The target is the PemK-like protein.

Target sequence: MSRHPSGTVCWVRDPTDAHADRPAVVLAHDTHPFGATDCTIMCIGTSANKYQNQYTPEVKDSHLKGVSLGKQSYFMPWALYTIPPGAIRQGKPIGQLTAAGEKEVKKALISNI

Starting minibinder sequence: MTAAEKLELEVEKLRKAIEAGDGPDPKKYKKEFKRLLREALETGEIPFDIFVYFVLLFLSIFNKDAS

The predicted pose of the binder on its target:
């Protein structure tokens, strides 16, 4: 039974069904008024989308609390997926965005719309 | 009126227009919605979960073919 507020940083089963788990930011939780029992996440990856001239900010240590990614990583505002809550890995670290991380994610999302 | 309240009103205008069968000009609503989101970001007063809710709602309404 997992319920993760917006801004949770966790590992998820890869939404594209690749082999490796992927870090992600929870954007919406299962208590959303429109009845989604699923979570909407924004993926974090190691490849920046530098060719689209969009704001794809690097994830900094100052953006996270309670978790570390271990590699140079980027917020990927184009990689939004709806996943079942069970796809969130309970045996992997779970943390949160800081206020600075929240601001960077907001900027990334706006740049992609 | 707060940035969040402005966003909610804009979304409700659009939702009601669609439900009534009126064909609003989606480009005008899309432009105003994005402007209000940018305003909300710049004020810094909107909670993260509320901001994200409106971004996801924007995408569900306006950018279905851009996903």
């Amino acid at each position: 039974m997992s319920r993760h507020p917006s801004g949770t940083v966790c590992w998820v089963r890869d939404p594209t069904d690749a082999h490796a788990d992927r870090p992600a930011v929870v954007l919406a939780h299962d208590t959303h008024p429109f009845g989604a029992t699923d979570c909407t996440i924004m993926c974090i990856g190691t490849s920046a989308n530098k060719y689209q001239n969009q704001y794809t900010p690097e994830v900094k240590d100052s953006h996270l609390k309670g978790v570390s990614l271990g590699k140079q990583s980027y917020f990927m505002p184009w990689a939004l997926y709806t996943i079942p809550p069970g796809a969130i890995r309970q045996g992997k670290p779970i943390g949160q965005l800081t206020a600075a991380g929240e601001k960077e994610v907001k900027k990334a999302l706006i740049s992609n719309i | 009126m707060t940035a969040a309240e402005k966003l909610e009103l804009e979304v409700e205008k659009l939702r009601k227009a669609i439900e009534a069968g009126d064909g609003p000009d989606p480009k005008k609503y899309k432009k105003e919605f994005k402007r209000l989101l940018r305003e909300a970001l710049e004020t810094g007063e909107i909670p993260f979960d509320i901001f994200v809710y409106f971004v996801l709602l924007f995408l569900s309404i306006f950018n279905k073919d851009a996903s």

All structures, and all gains or losses in binding, are computed rather than measured.

## Trial 1

What does R38→K/F48→R/L56→R do to binding? It causes a large predicted reduction. Originally, the binder's F48 and L56, in helix 3, cover target residues including L97, V105 and L27, while R38, in helix 2, grazes target I110. The variant cannot be placed reliably, so its contacts are unknown, but charged arginines probably suit those hydrophobic surfaces poorly. The starting design remains the current lead.

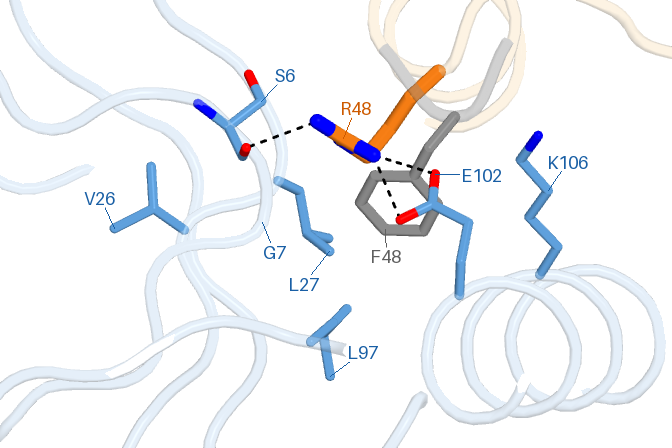
F48→R near target L97, E102 and K106, with the old side chain gray, the new one orange and target residues blue. In every panel, a dashed line is a polar contact in that particular model; the text counts only contacts that most of the models share.

## Trial 2

Does R15→P/L56→M retain, exceed or fall short of the current lead's binding? It is predicted to fall short. Binder L56 rests against target L27 and T40, which methionine only brushes. Position 15 makes no lasting target contact either way, though proline could disturb helix 1.

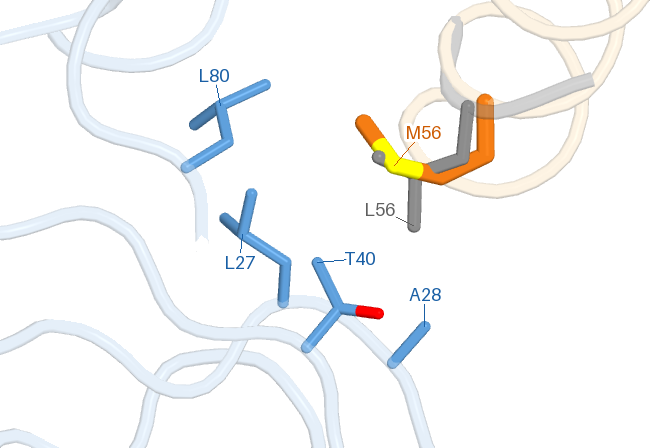
L56→M beside target L27, T40 and L80.

## Trial 3

Would you expect I46→S/L56→G to destabilise the complex? Yes, the predicted loss is large. Binder loop residue 46 keeps its backbone hydrogen bond to target K106 and adds another bond to it. Glycine, however, has no side chain to cover target L27 and T40 and tends to loosen helices, which plausibly outweighs the extra bond.

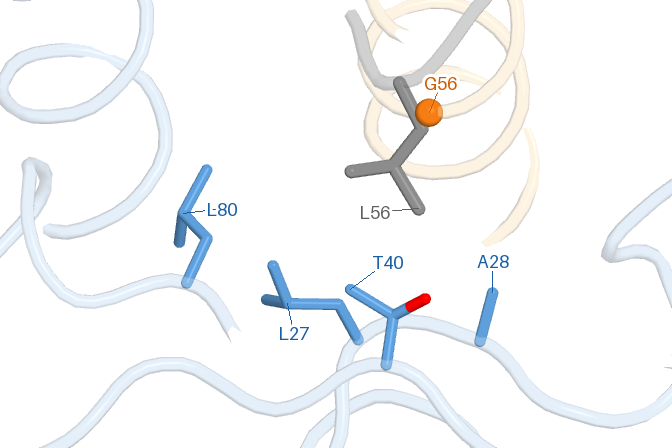
L56→G beside target L27 and T40.

## Trial 4

What is the binding outcome of R38→Y/F48→W/Y53→L? Predicted binding drops sharply. Binder Y38 settles against target I110, and W48 hydrogen-bonds to target S6 and the L27 backbone. Yet W48 leaves target G7 and L97, and L53 loses tyrosine's contact with target H32. The new bonds apparently cannot compensate for the altered fit.

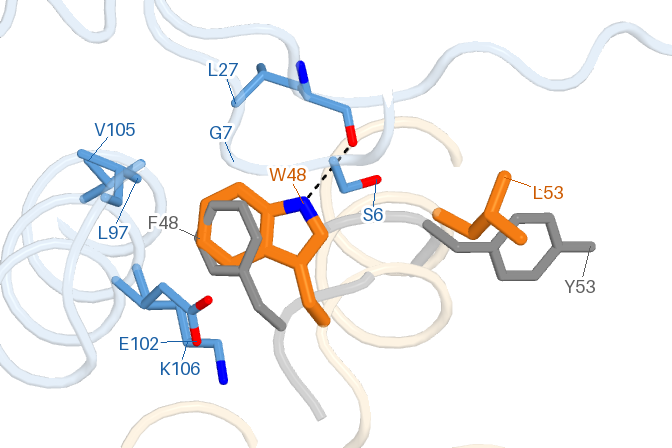
F48→W/Y53→L with target S6, G7, L27 and L97.

## Trial 5

Does L37→V/F48→Y/V52→T match, beat or trail the current lead? It trails far behind in predicted binding. Beforehand, binder L37 skims target I110 and I113, and V52 lies against target L27. Afterwards, no dependable arrangement emerges. Tyrosine's hydroxyl may be hard to accommodate at position 48, but the three effects cannot be separated.

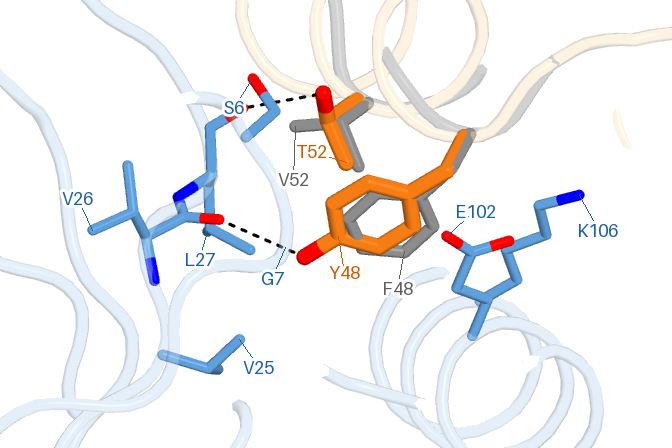
F48→Y/V52→T near target S6, L27 and E102.

## Trial 6

Should V55→A/L56→F make the complex less stable? Yes, it is predicted to. Binder F56 keeps target L27 and T40 and reaches A28, while position 55 swaps a faint contact with target L109 for one with I113. The ring may fit less comfortably than leucine, or alanine may be too small.

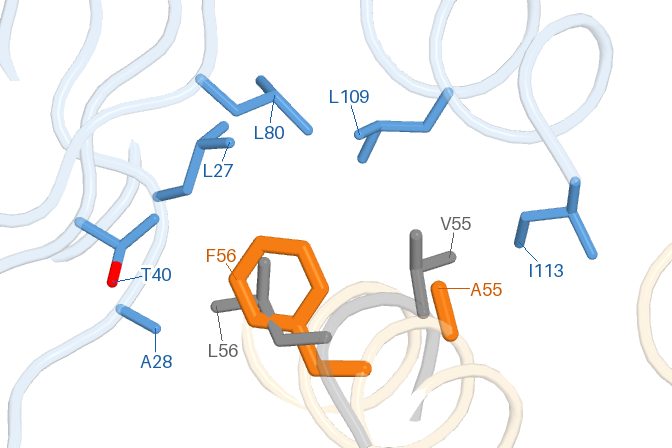
V55→A/L56→F with target L27, A28, L109 and I113.

## Trial 7

How does E10→T/V52→T/V55→I affect binding? It improves predicted binding, and this variant becomes the current lead. In binder helix 3, T52 preserves valine's packing against target L27 and adds a hydrogen bond to its backbone, as a similarly shaped side chain with a hydroxyl can. The larger I55 turns a glancing contact with target L109 into real packing. Either could contribute, while position 10 stays off the interface. Binder Y53 loses target H32, so that contact seems dispensable.

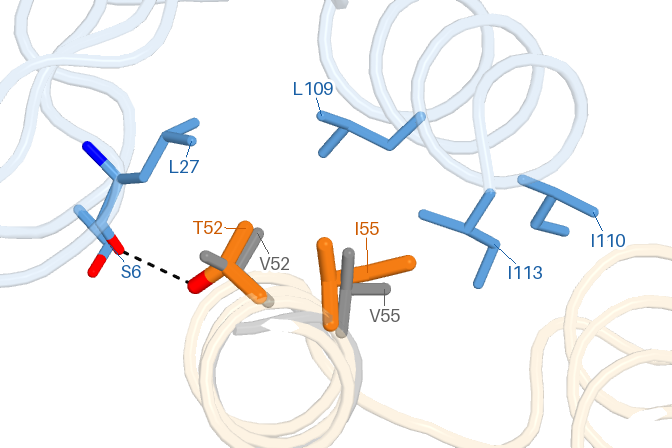
V52→T/V55→I beside target L27 and L109.

## Trial 8

Does D49→A/Y53→R retain, exceed or fall short of the current lead's binding? It falls short in the prediction. Binder position 49 grazes target S6 before and after. Y53 has no steady partner in the current lead, and arginine only skims target A28 and T31. These contacts do little to explain the decline, though binder L41 also loses target K103.

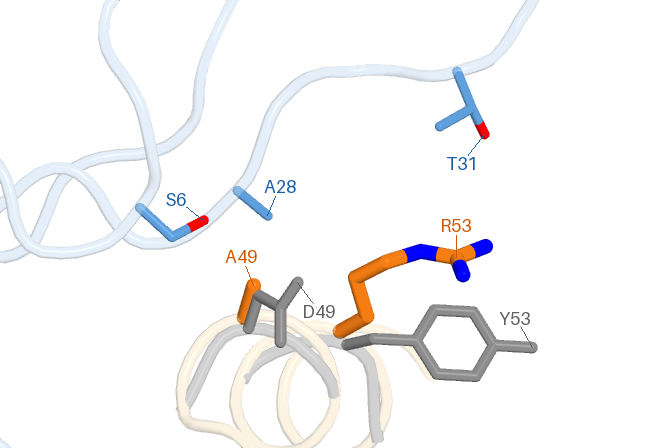
D49→A/Y53→R near target S6, A28 and T31.

## Trial 9

Would P47→S/D49→A/S67→N destabilise the complex? No, predicted stability stays about the same, and the current lead is kept. Binder positions 47 and 49 still only brush target K106 and S6, respectively, and terminal residue 67 remains free of the target. Tolerance of D49→A here suggests that Y53→R was the costlier mutation in trial 8.

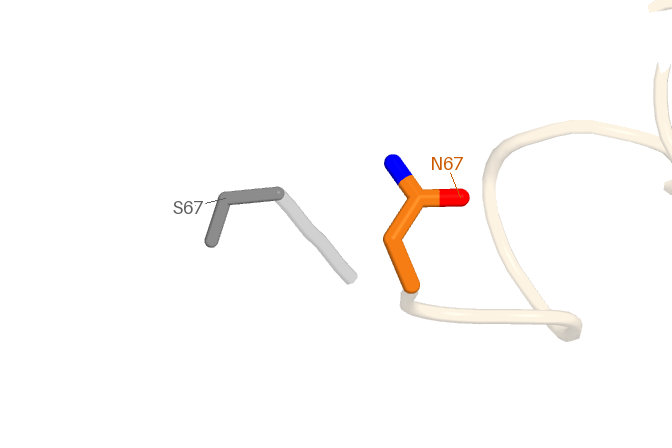
S67→N, with the old binder overlaid on the new pose and no target residue near enough to draw.

## Trial 10

What happens to binding with K34→E/I46→V/F51→L? It is predicted to weaken. Binder residue 34 still meets target I113, but V46 loses the backbone hydrogen bond to target K106. Where binder F51 spans target K106 and I110, leucine reaches only K106. Both the loop's placement and the ring's breadth may matter.

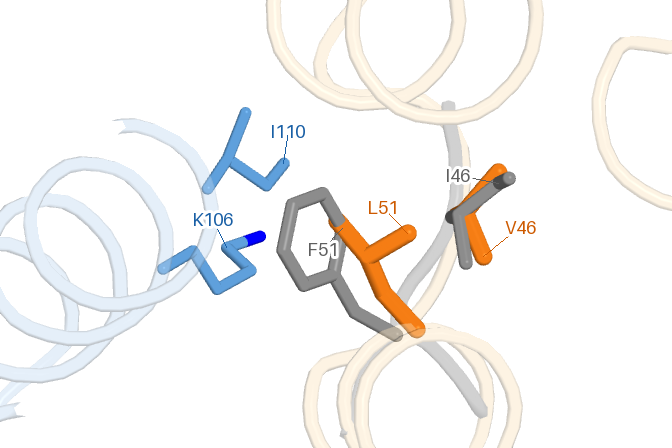
I46→V/F51→L beside target K106 and I110.

## Trial 11

Does K30→R/L56→M equal, surpass or lag the current lead? Its predicted binding lags. Binder residue 30 gives up a marginal contact with target I113, and M56 keeps target T40 but loses L27. Together with trial 2, this suggests that branched leucine fits better than flexible methionine.

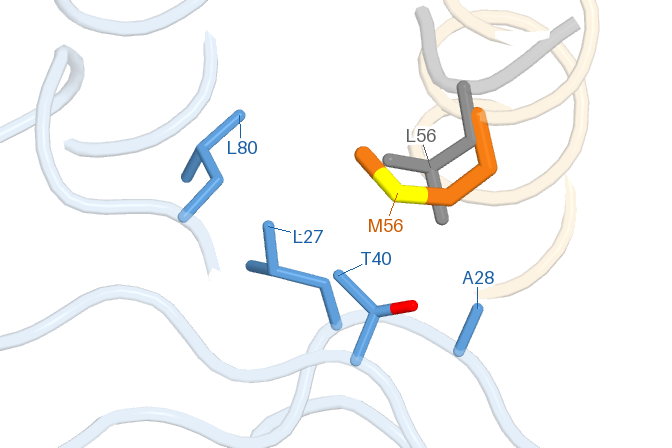
L56→M near target L27, A28 and T40.

## Trial 12

Is R38→V/F48→R likely to destabilise the complex? Yes, severely, according to the prediction. Binder residue 38 still contacts target I110. R48 gains hydrogen bonds to target S6 and a salt bridge to E102, but abandons L97, V105 and K106. Binder I46 also loses its bond to target K106. Polar pairing appears a poor substitute for phenylalanine's packing.

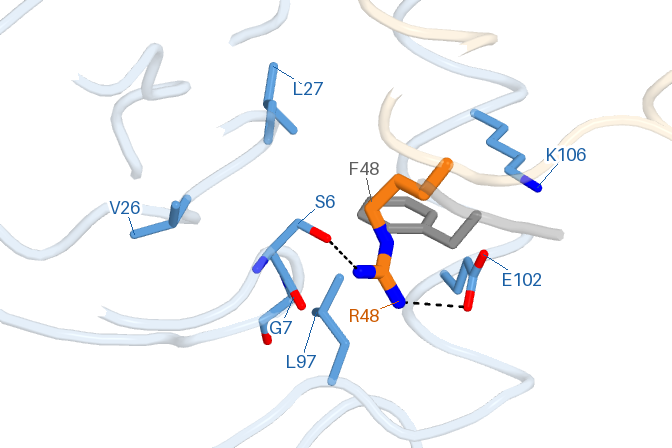
F48→R among target S6, L97, E102 and K106.

## Trial 13

What is the effect of F48→Q/T52→M/K64→Q on binding? A large reduction is predicted. Binder Q48 hydrogen-bonds to target S6 and K106 but packs only against E102. M52 reaches target L109 yet forfeits threonine's bond to the L27 backbone, and loop position 64 stays uninvolved. Lost hydrophobic coverage and the missing backbone bond could both contribute.

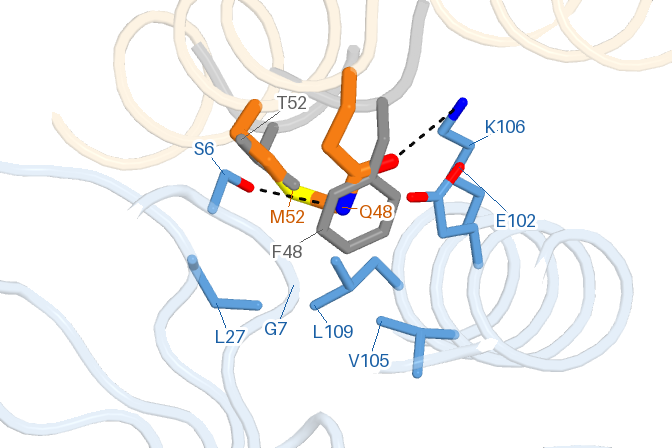
F48→Q/T52→M with target S6, L27, K106 and L109.

## Trial 14

Does L41→V/D65→H retain, exceed or fall short of the current lead's binding? It is predicted to exceed it, and both mutations are carried forward. In binder helix 2, V41 keeps target K103, K106 and K107 but releases I110. Loop residue 65 has no persistent target contact in either form. Valine may sit more easily against the lysines' hydrocarbon stems, but the contacts do not explain the gain.

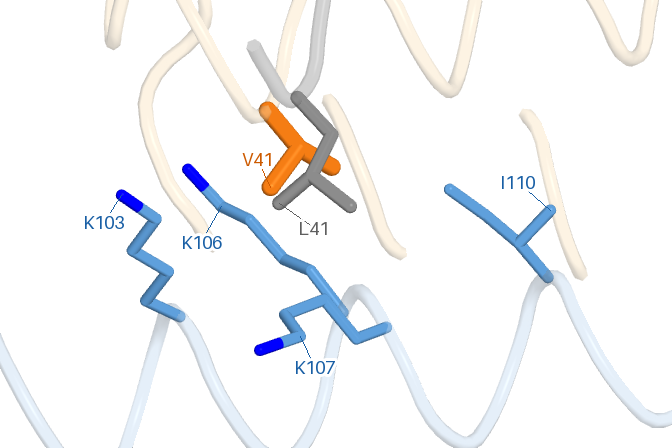
L41→V beside target K103, K106, K107 and I110.

## Trial 15

Would you expect F33→Y/R38→N/A66→N to weaken the complex? No, computed stability is about the same, so the current lead stands. Binder N38 lies against target I110 as arginine did, and positions 33 and 66 remain outside the interface. A positive charge at 38 seems unnecessary.

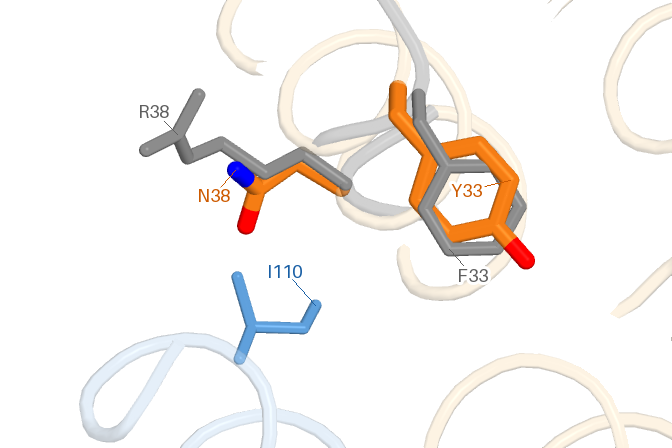
F33→Y/R38→N with target I110.

## Trial 16

How does binding respond to R38→D/F48→M/F58→L? The prediction shows a steep fall. Binder positions 38 and 58 keep their respective target partners, I110 and I113. M48 gains target L27 but loses G7 and L97, as tryptophan did. Hydrophobicity alone may be insufficient at 48, although the other mutations could share the cost.

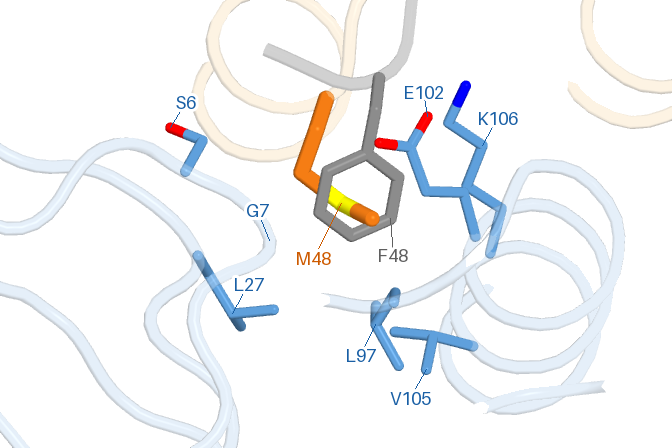
F48→M among target G7, L27, L97 and V105.

## Trial 17

Does D25→N/N63→R match, beat or trail the current lead? It roughly matches it in predicted binding and is not adopted. Neither binder position, 25 in a loop or 63 in helix 3, engages the target steadily before or after, consistent with the lack of change.

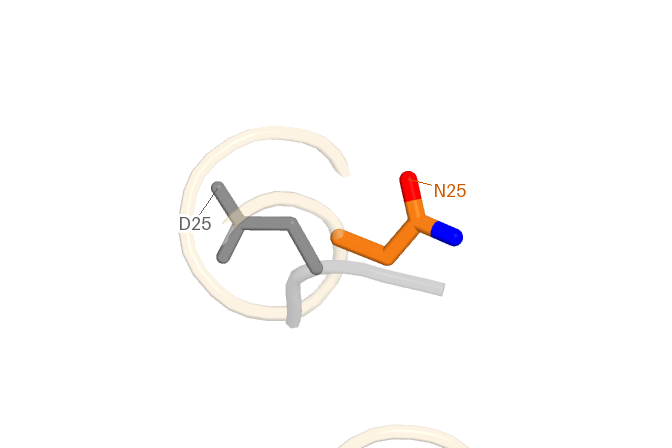
D25→N, with no target residue close enough to show.

## What this target wants

The best design carries E10→T/L41→V/V52→T/V55→I/D65→H. It is predicted to bind far better than the start, with a confidently modelled interface.

Final sequence: MTAAEKLELTVEKLRKAIEAGDGPDPKKYKKEFKRLLREAVETGEIPFDIFTYFILLFLSIFNKHAS

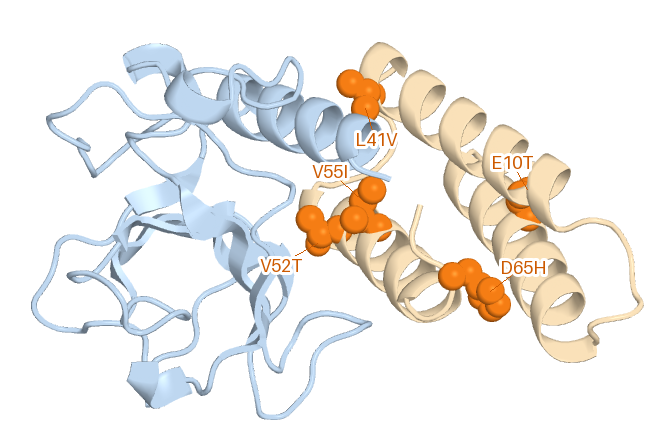
The final complex, with the target pale blue, the binder pale orange and side chains changed from the start as orange spheres.

The predictions favor a largely hydrophobic binder helix 3 with closely fitted side chains. Phenylalanine at 48 spans target S6, G7, L97, E102, V105 and K106, while leucine at 56 covers target L27, F34 and T40. Every variant replacing either fares worse, though always alongside other mutations. Threonine at 52 supplies hydrogen bonds to the target's L27 backbone and, in the final model, H32. Isoleucine at 55 meets target L109, and phenylalanine at 51 bridges target K106 and I110.

Around this core, the favored design sets a compact valine at 41 against the target's lysines and preserves the backbone bond from binder I46 to target K106. Binder K34, F58 and L59 surround target I113, and binder Y53 ends up against target P33 and F34.

The predictions argue against polar or differently shaped replacements at binder positions 48 and 56, and against sacrificing hydrophobic packing to gain a hydrogen bond or salt bridge.